# Shaping a nanobody against a Sordariales hydrophobin

How can a binder cover oily side chains without stranding the charges beside them? This site on a Sordariales hydrophobin poses that problem, mixing nonpolar and charged residues across strands and loops. All structures and binding effects here are computed, with nothing measured in a laboratory.

Target sequence: MQVTTFAILTAALAGNALAIGDCVPGRFYCGFTFLDSQTNIARWRPILEGALDAAHPPVSHSLISDVLYICQTPTSVIVDEACPLFDNKRCQPKESTLCGGPNGVNACCAK

Starting nanobody: QVQLQESGGGLVQAGGSLRLSCAASGSTFSERMMGWYRQAPGKQRELLASIVKDGIPIYADSVKDRFTISRDNAKNTVYLQINSLKPEDTAVYYCNSQLSQASPKGDEYWGQGTQVTVSS

Predicted structure:
């Protein structure tokens, strides 16, 4: 499968001219934010599973939606924390008042 | 508490290079995500690069081909190598230290910044 450079031309995200479905490097995301449609699941599930396998220690794929990831490149992530394994927390979206509120940019682990 | 001190800034000709250093004290440095940001006059502070505790770098697209972040846990120091400098790279460069976003709010620290000025 060929991944081409015209992803920039299809970007619909606010801010930088990233392709639709890309993440912003340096920002934190919950797994469920990536897995919000059949298209995004097909694209992102293998990427997230790869990140879970690469974590130290590896994280079970059963937690995929509830893990906090850091965007490394627009199409890759690193595990920051498996929220349920960290003080029995849940991954919270960036809009949550537990993280940054309506204007926040980062998801977080919180109860 | 963590204190951060940047160094290595200065005046440089376009096309030149600089290596910025950020020394950290009073910290669990090896457990922290370290980062470099910059802020030009009248602009918002922007992330340039971060490096997670196990050494994996994260770069903003605008600088990924020219900037390299690294860390030396033995010296409690993070570095930013900035190459092929352009006048638009002129800014105050800031070091940042934080535990994971899983941590409570307020465990983030900033240095005072080092000026980088690129002449044409």
């Amino acid at each position: 499968m060929q991944v081409t450079t015209f992803a920039i031309l299809t970007a619909a995200l606010a801010g930088n001219a990233l392709a639709i479905g890309d993440c912003v490097p340096g920002r934190f995301y919950c797994g469920f934010t990536f897995l919000d449609s059949q298209t995004n699941i097909a694209r992102w599930r293998p990427i997230l599973e790869g990140a879970l396998d690469a974590a130290h220690p590896p994280v079970s794929h059963s937690l995929i939606s509830d893990v906090l990831y850091i965007c490394q490149t627009p199409t890759s992530v690193i595990v920051d924390e498996a929220c349920p394994l960290f003080d029995n927390k849940r991954c919270q979206p960036k809009e949550s008042t537990l993280c940054g509120g309506p204007n926040g940019v980062n998801a977080c682990c919180a109860k | 508490q963590v204190q951060l001190q940047e160094s290595g800034g200065g005046l440089v000709q376009a096309g030149g290079s600089l290596r910025l250093s950020c020394a950290a004290s009073g910290s669990t440095f090896s457990e922290r995500m370290m980062g470099w940001y910059r802020q030009a006059p009248g602009k918002q502070r922007e992330l340039l690069a971060s490096i997670v505790k196990d050494g994996i770098p994260i770069y903003a697209d605008s600088v990924k081909d020219r900037f390299t972040i690294s860390r030396d846990n033995a010296k409690n120091t993070v570095y930013l190598q900035i190459n092929s400098l352009k006048p638009e790279d002129t800014a105050v460069y800031y070091c940042n230290s934080q535990l994971s976003q899983a941590s409570p709010k307020g465990d983030e620290y900033w240095g005072q910044g080092t000026q980088v000025t690129v002449s044409s």

Numbering runs sequentially along each chain rather than following an antibody scheme. Each mutant is built from and compared with the incumbent, the best design so far.

## Ser103Leu

What happens when the binder's CDR3 Ser103, which has no lasting target contact, becomes leucine? The modelled interface deteriorates, and no reliable binding pose emerges. Lost contacts cannot explain this, though serine may suit the loop better.

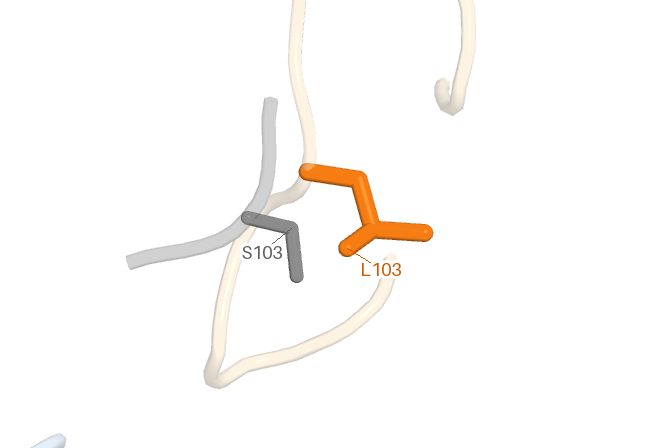
Ser103Leu overlaid on the earlier pose, with the old side chain gray and the new orange; no target residue (blue in close-ups) is near enough to draw. In every panel, a dashed line is a polar contact in that particular model; the text follows the consensus of the predictions, so the two can differ.

## Gln101Gly

Does the binder's CDR3 Gln101, resting against target Phe28, matter when swapped for glycine? Predicted affinity is essentially unchanged, so the incumbent stays. The glycine backbone hydrogen-bonds to target Asp80, perhaps offsetting the lost packing.

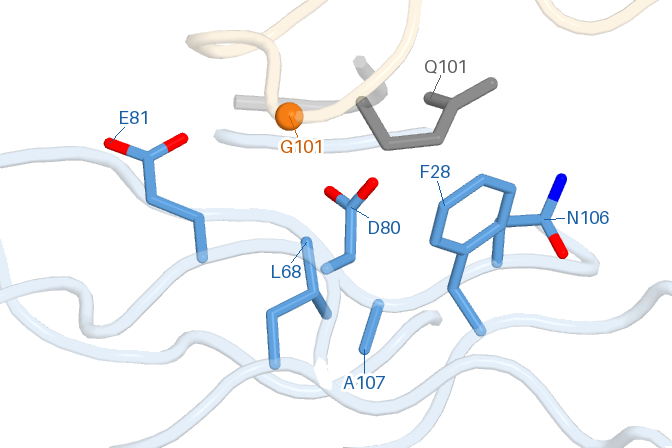
Gln101Gly with target Phe28, Leu68, Asp80 and Glu81.

## Asp54Tyr and Ala102His

How do two larger binder residues fare? CDR2 Asp54 has no consistent contact, while CDR3 Ala102 grazes target Leu68, Asp80, Glu81, Lys89 and Cys109. The pair is expected to reduce affinity sharply, and the pose becomes uncertain. Histidine may crowd those neighbours, but neither change is tested alone.

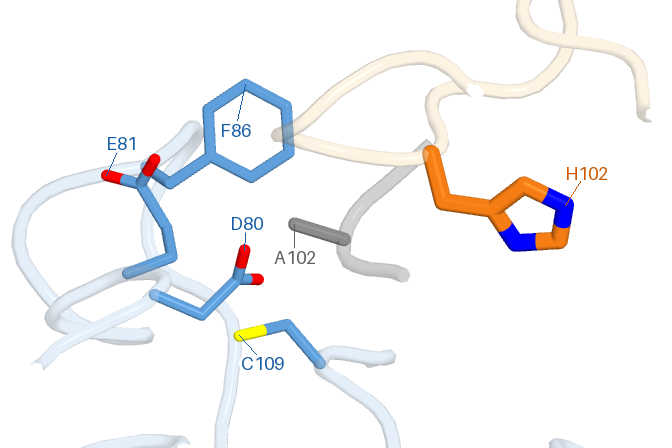
Ala102His overlaid near target Asp80, Glu81, Phe86 and Cys109.

## Lys105Gly and Gly106Leu

What if CDR3 loses one side chain and gains another? Binder Lys105 brushes target Thr97, Leu98 and Cys99, while binder Gly106 makes no regular contact. The modelled interface deteriorates badly, leaving no dependable pose. Moving the flexible glycine may disturb this version of the loop.

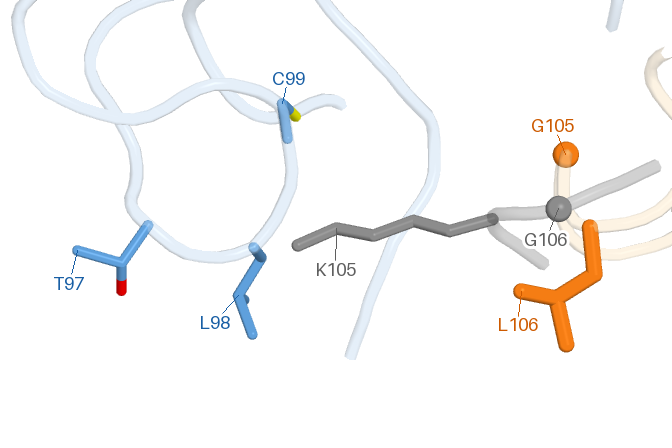
Lys105Gly and Gly106Leu overlaid near target Thr97, Leu98 and Cys99.

## Lys105Arg

And if binder Lys105, lightly touching target Thr97 to Cys99, keeps its charge as arginine? Predicted affinity holds about level, and the change is not kept. Arginine only skims target Gly100, apparently trading one marginal contact for another.

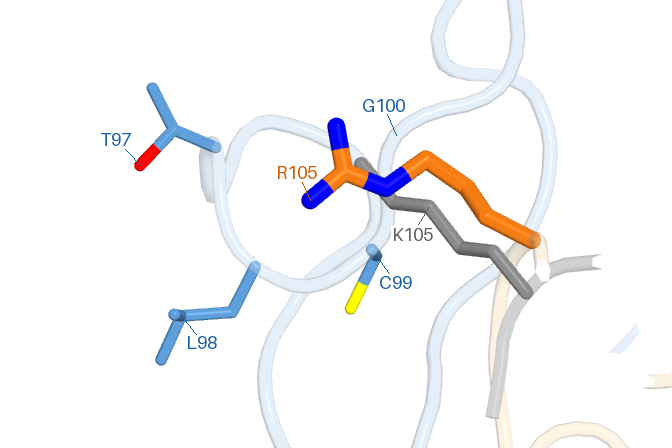
Lys105Arg with target Thr97, Leu98, Cys99 and Gly100.

## Met33Gly

The binder's CDR1 Met33 lies against target Phe28, so what does glycine do there? Predicted affinity is much lower, with no convincing pose. Methionine's nonpolar chain probably provides cover for the aromatic ring that glycine cannot.

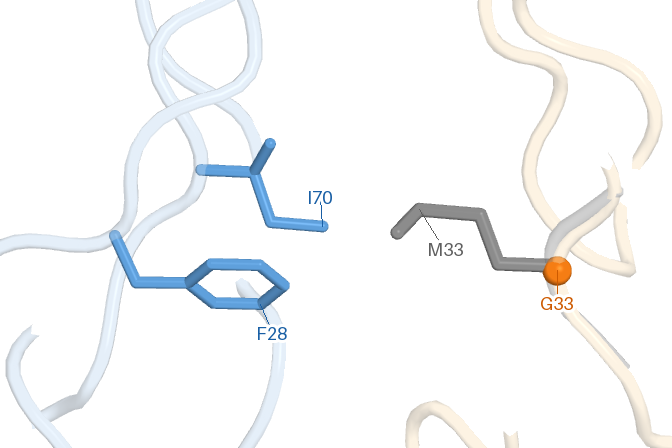
Met33Gly overlaid near target Phe28 and Ile70.

## Ala102Gly and Gly106Leu

What follows from shrinking binder Ala102, which grazes target residues including Asp80 and Lys89, while giving the contact-free binder Gly106 a leucine side chain? The modelled interface is comparable, so the incumbent remains. The Gly102 backbone hydrogen-bonds to target Lys89, but Leu106 finds no stable partner.

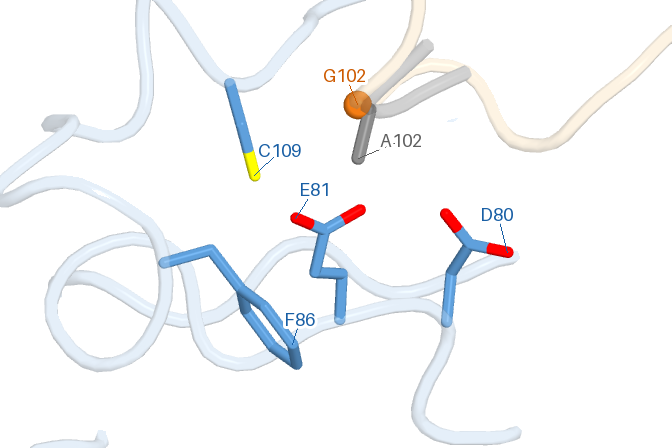
Ala102Gly with target Asp80, Glu81, Phe86 and Cys109.

## Tyr59Leu

How does leucine compare with the binder's CDR2 Tyr59, which just reaches target Pro25 and Gln72? It is expected to reduce affinity greatly, and no trustworthy pose results. Such faint contacts hardly explain the loss; tyrosine may instead support CDR2's shape.

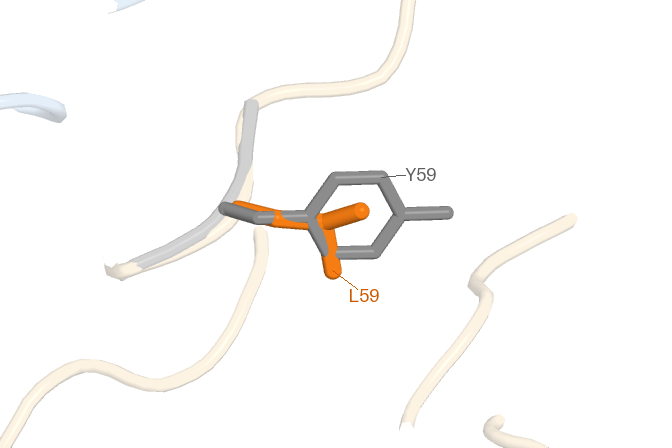
Tyr59Leu overlaid on the earlier pose, with no target residue close enough to draw.

## Lys105Ser

What does a small polar serine do in place of binder Lys105, at the edge of target Thr97, Leu98 and Cys99? Predicted affinity is lower and the pose unresolved. Since arginine is tolerated, length or charge may help in the loop as it currently sits.

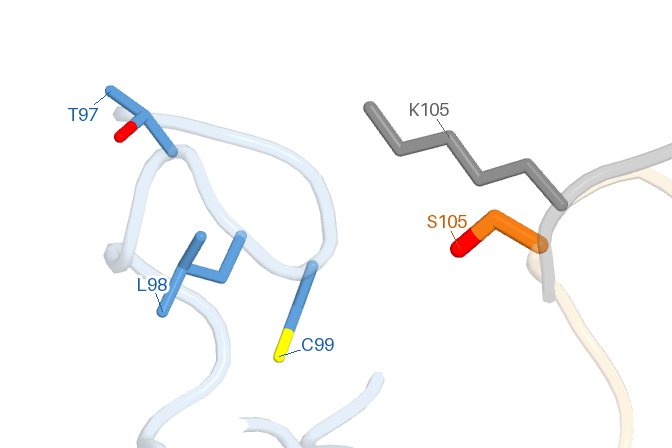
Lys105Ser overlaid near target Thr97, Leu98 and Cys99.

## Gln98Ile and Ala102Gly

What if binder Gln98, a CDR3 residue without a persistent contact, becomes isoleucine while Ala102, skimming target residues including Leu68 and Asp80, becomes glycine? The modelled interface improves, and this mutant becomes the incumbent.

Ile98 still has no firm contact, and Gly102 lightly touches target Phe28, Leu68, Asp80, Ala107 and Cys108. Elsewhere, binder Met33 gains packing against target Gly26, and binder Val52 against target Ile70. The pair may let the binder settle differently, though neither change can take sole credit.

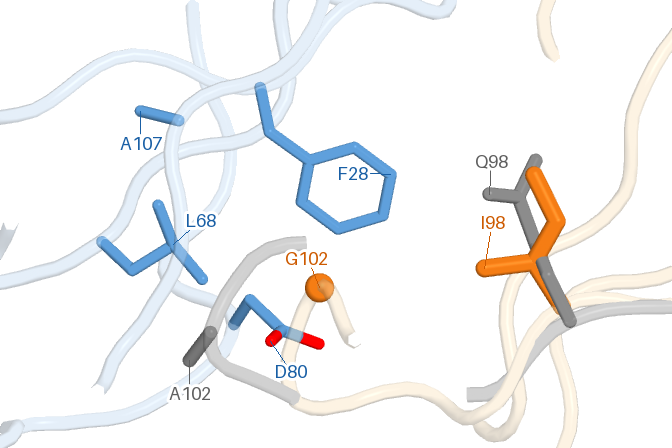
Gln98Ile and Ala102Gly near target Phe28, Leu68, Asp80 and Ala107, with the old binder overlaid on the new pose.

## Ile58Leu

The binder's CDR2 Ile58 sits against target Pro25, Gly26 and Gln72. How does its isomer leucine behave? Predicted affinity falls steeply, and the binder has no well-defined placement. Size and oiliness are preserved, so the position of the branch probably matters.

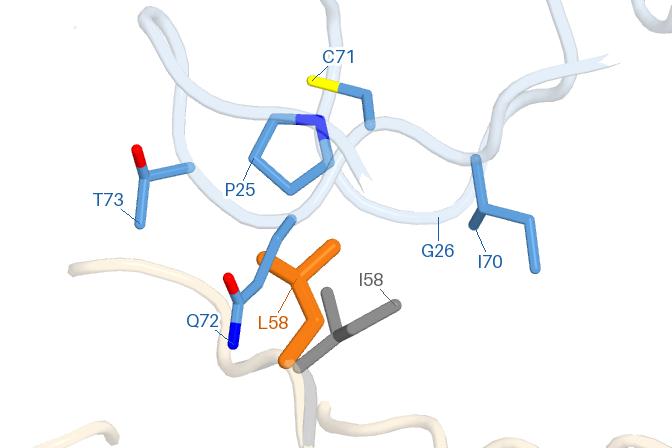
Ile58Leu overlaid near target Pro25, Gly26, Ile70 and Gln72.

## Ile58Ala

What about trimming binder Ile58 to alanine against the same target Pro25, Gly26 and Gln72? The modelled interface deteriorates severely, again without a reliable pose. Together with leucine, this suggests the position needs both isoleucine's bulk and its shape.

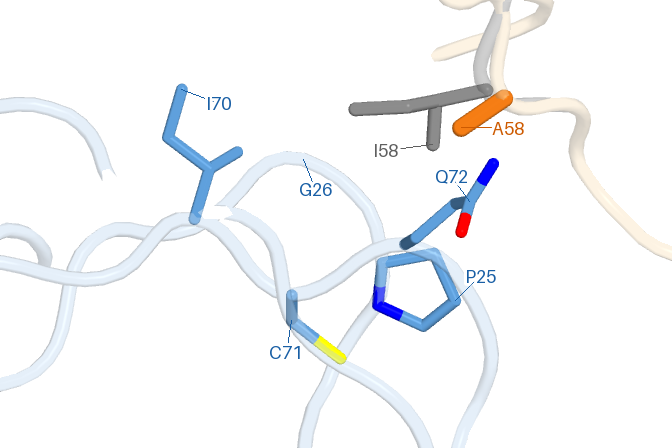
Ile58Ala overlaid near target Pro25, Gly26, Ile70 and Gln72.

## Gln101His

In the incumbent, binder Gln101 packs against target Glu81 and Phe86, and its backbone hydrogen-bonds to target Asp80. What does histidine do here? It is expected to enhance affinity and is carried forward. The partners stay the same, so contacts alone do not explain the gain, but a flat, polar ring may fit well between an acid and an aromatic neighbour.

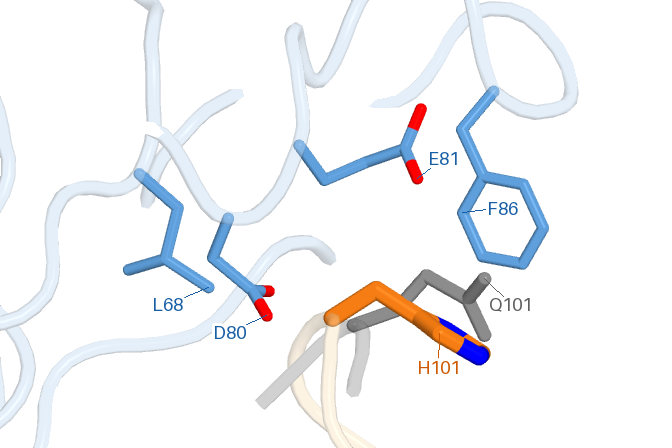
Gln101His with target Leu68, Asp80, Glu81 and Phe86.

## Met33Leu

How does leucine compare with binder Met33, now touching target Phe28 and Ile70? Predicted affinity hardly moves, and methionine stays. Leucine loses Ile70 but keeps Phe28. Given the glycine result, covering that ring seems to be this position's main job.

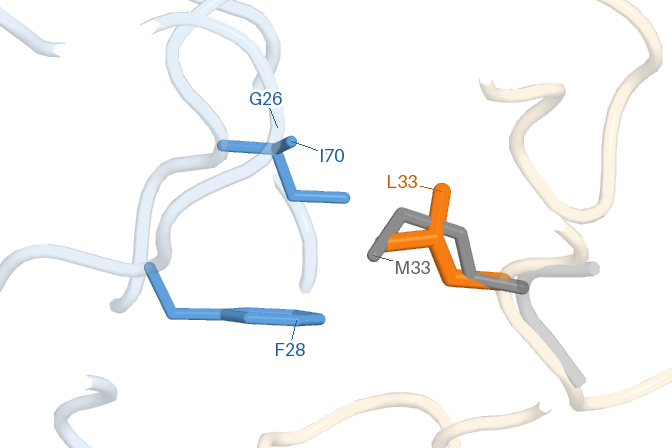
Met33Leu with target Gly26, Phe28 and Ile70.

## Gly106Leu

Binder Gly106 still has no lasting contact, so what does leucine do by itself in this incumbent? The modelled interface improves greatly, making this mutant the new incumbent.

The pose shifts, and Leu106 forms a backbone-to-backbone hydrogen bond with target Leu98 while packing against target Cys99 and Cys108. Binder Ser100 now meets target Phe28 and pairs backbones with target Cys109, and the binder's His101 backbone bonds to target Lys89. Leucine brings no gain in the two earlier combinations, so its value probably depends on the surrounding loop.

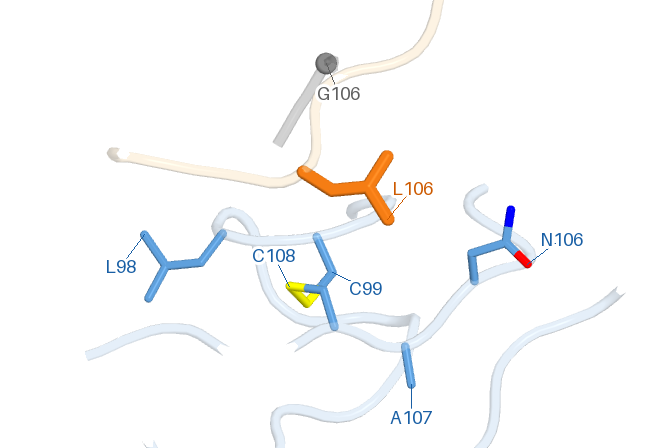
Gly106Leu near target Leu98, Cys99, Asn106 and Cys108, with the old binder overlaid on the new pose.

## Leu106Ala

What happens when binder Leu106, bonded to target Leu98 and nestled against target Cys99 and Cys108, shrinks to alanine? Predicted affinity is about the same, and leucine is retained. Alanine loses Cys99 but keeps the backbone bond and Cys108. The advantage over glycine may therefore come more from a steadier backbone than from bulk.

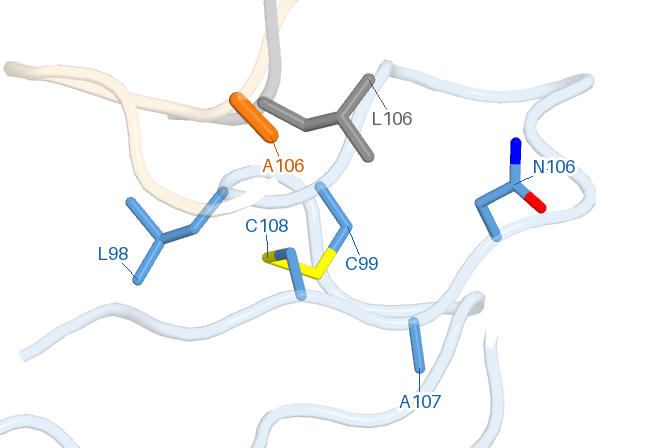
Leu106Ala with target Leu98, Cys99, Asn106 and Cys108.

## Lys105Gly

Binder Lys105 now leans on target Leu98, so what does glycine do in its place? Predicted affinity is higher, and the change is kept.

Gly105 just brushes target Leu98, Cys108, Cys109 and Ala110. Binder Pro104 takes up packing against target Leu98, and the binder's Gly102 backbone bonds to target Lys89. Glycine may let the shifted loop turn more snugly. The same Gly105 and Leu106 pair sharply lowers predicted affinity in the starting design, so the intervening changes appear to set the stage.

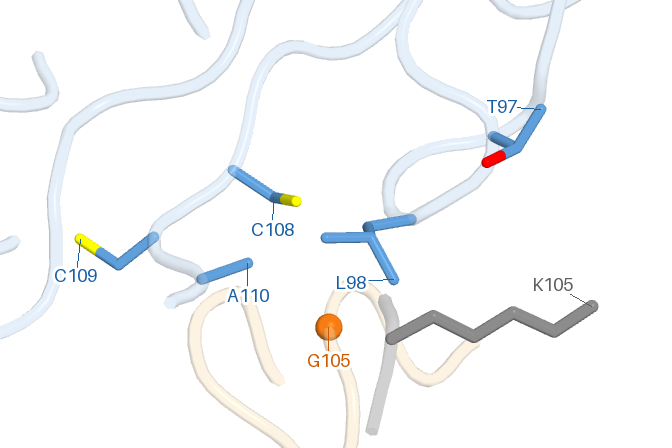
Lys105Gly with target Thr97, Leu98, Cys108, Cys109 and Ala110.

## What does this target want from a binder?

The best design carries Gln98Ile, Gln101His, Ala102Gly, Lys105Gly and Gly106Leu, all in CDR3. Its predicted affinity is far higher than at the start, and its interface is modelled with confidence.

Final nanobody: QVQLQESGGGLVQAGGSLRLSCAASGSTFSERMMGWYRQAPGKQRELLASIVKDGIPIYADSVKDRFTISRDNAKNTVYLQINSLKPEDTAVYYCNSILSHGSPGLDEYWGQGTQVTVSS

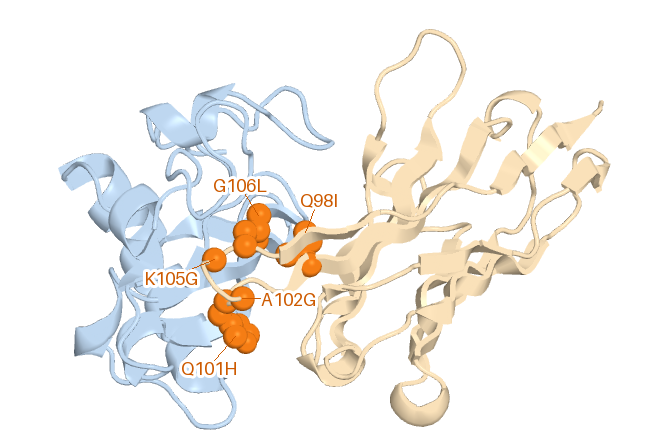
The final complex, with the target pale blue, the binder pale orange and side chains that differ from the start as orange spheres.

The predictions favor nonpolar cover for the target's strands. Binder position 33 suits methionine or leucine against target Phe28, which binder Ile98 and Ser100 also contact. Position 58 prefers isoleucine against target Pro25, Gly26 and Gln72. Binder Val52 and Ile56 cover target Ile70 and Ile78, though neither is varied here.

Around the target's charges, the modelled interface uses polar partners. Binder Lys53 forms a salt bridge with target Glu81, and binder Ser100 hydrogen-bonds to target Asp80. Histidine is favored at binder position 101, against target Glu81 and Phe86, and its backbone joins that of Gly102 in bonding to target Lys89.

In the remodelled CDR3, the predictions favor glycine at 105 and leucine or alanine at 106, with binder Pro104 against target Leu98 and backbone pairing to target Leu98 and Cys109. They argue against glycine at binder position 33, leucine or alanine at 58 and, in the starting design, leucine at 59 or 103, serine at 105, and Tyr54 with His102. They also caution against assuming that a CDR3 change will behave the same way once its neighbours differ.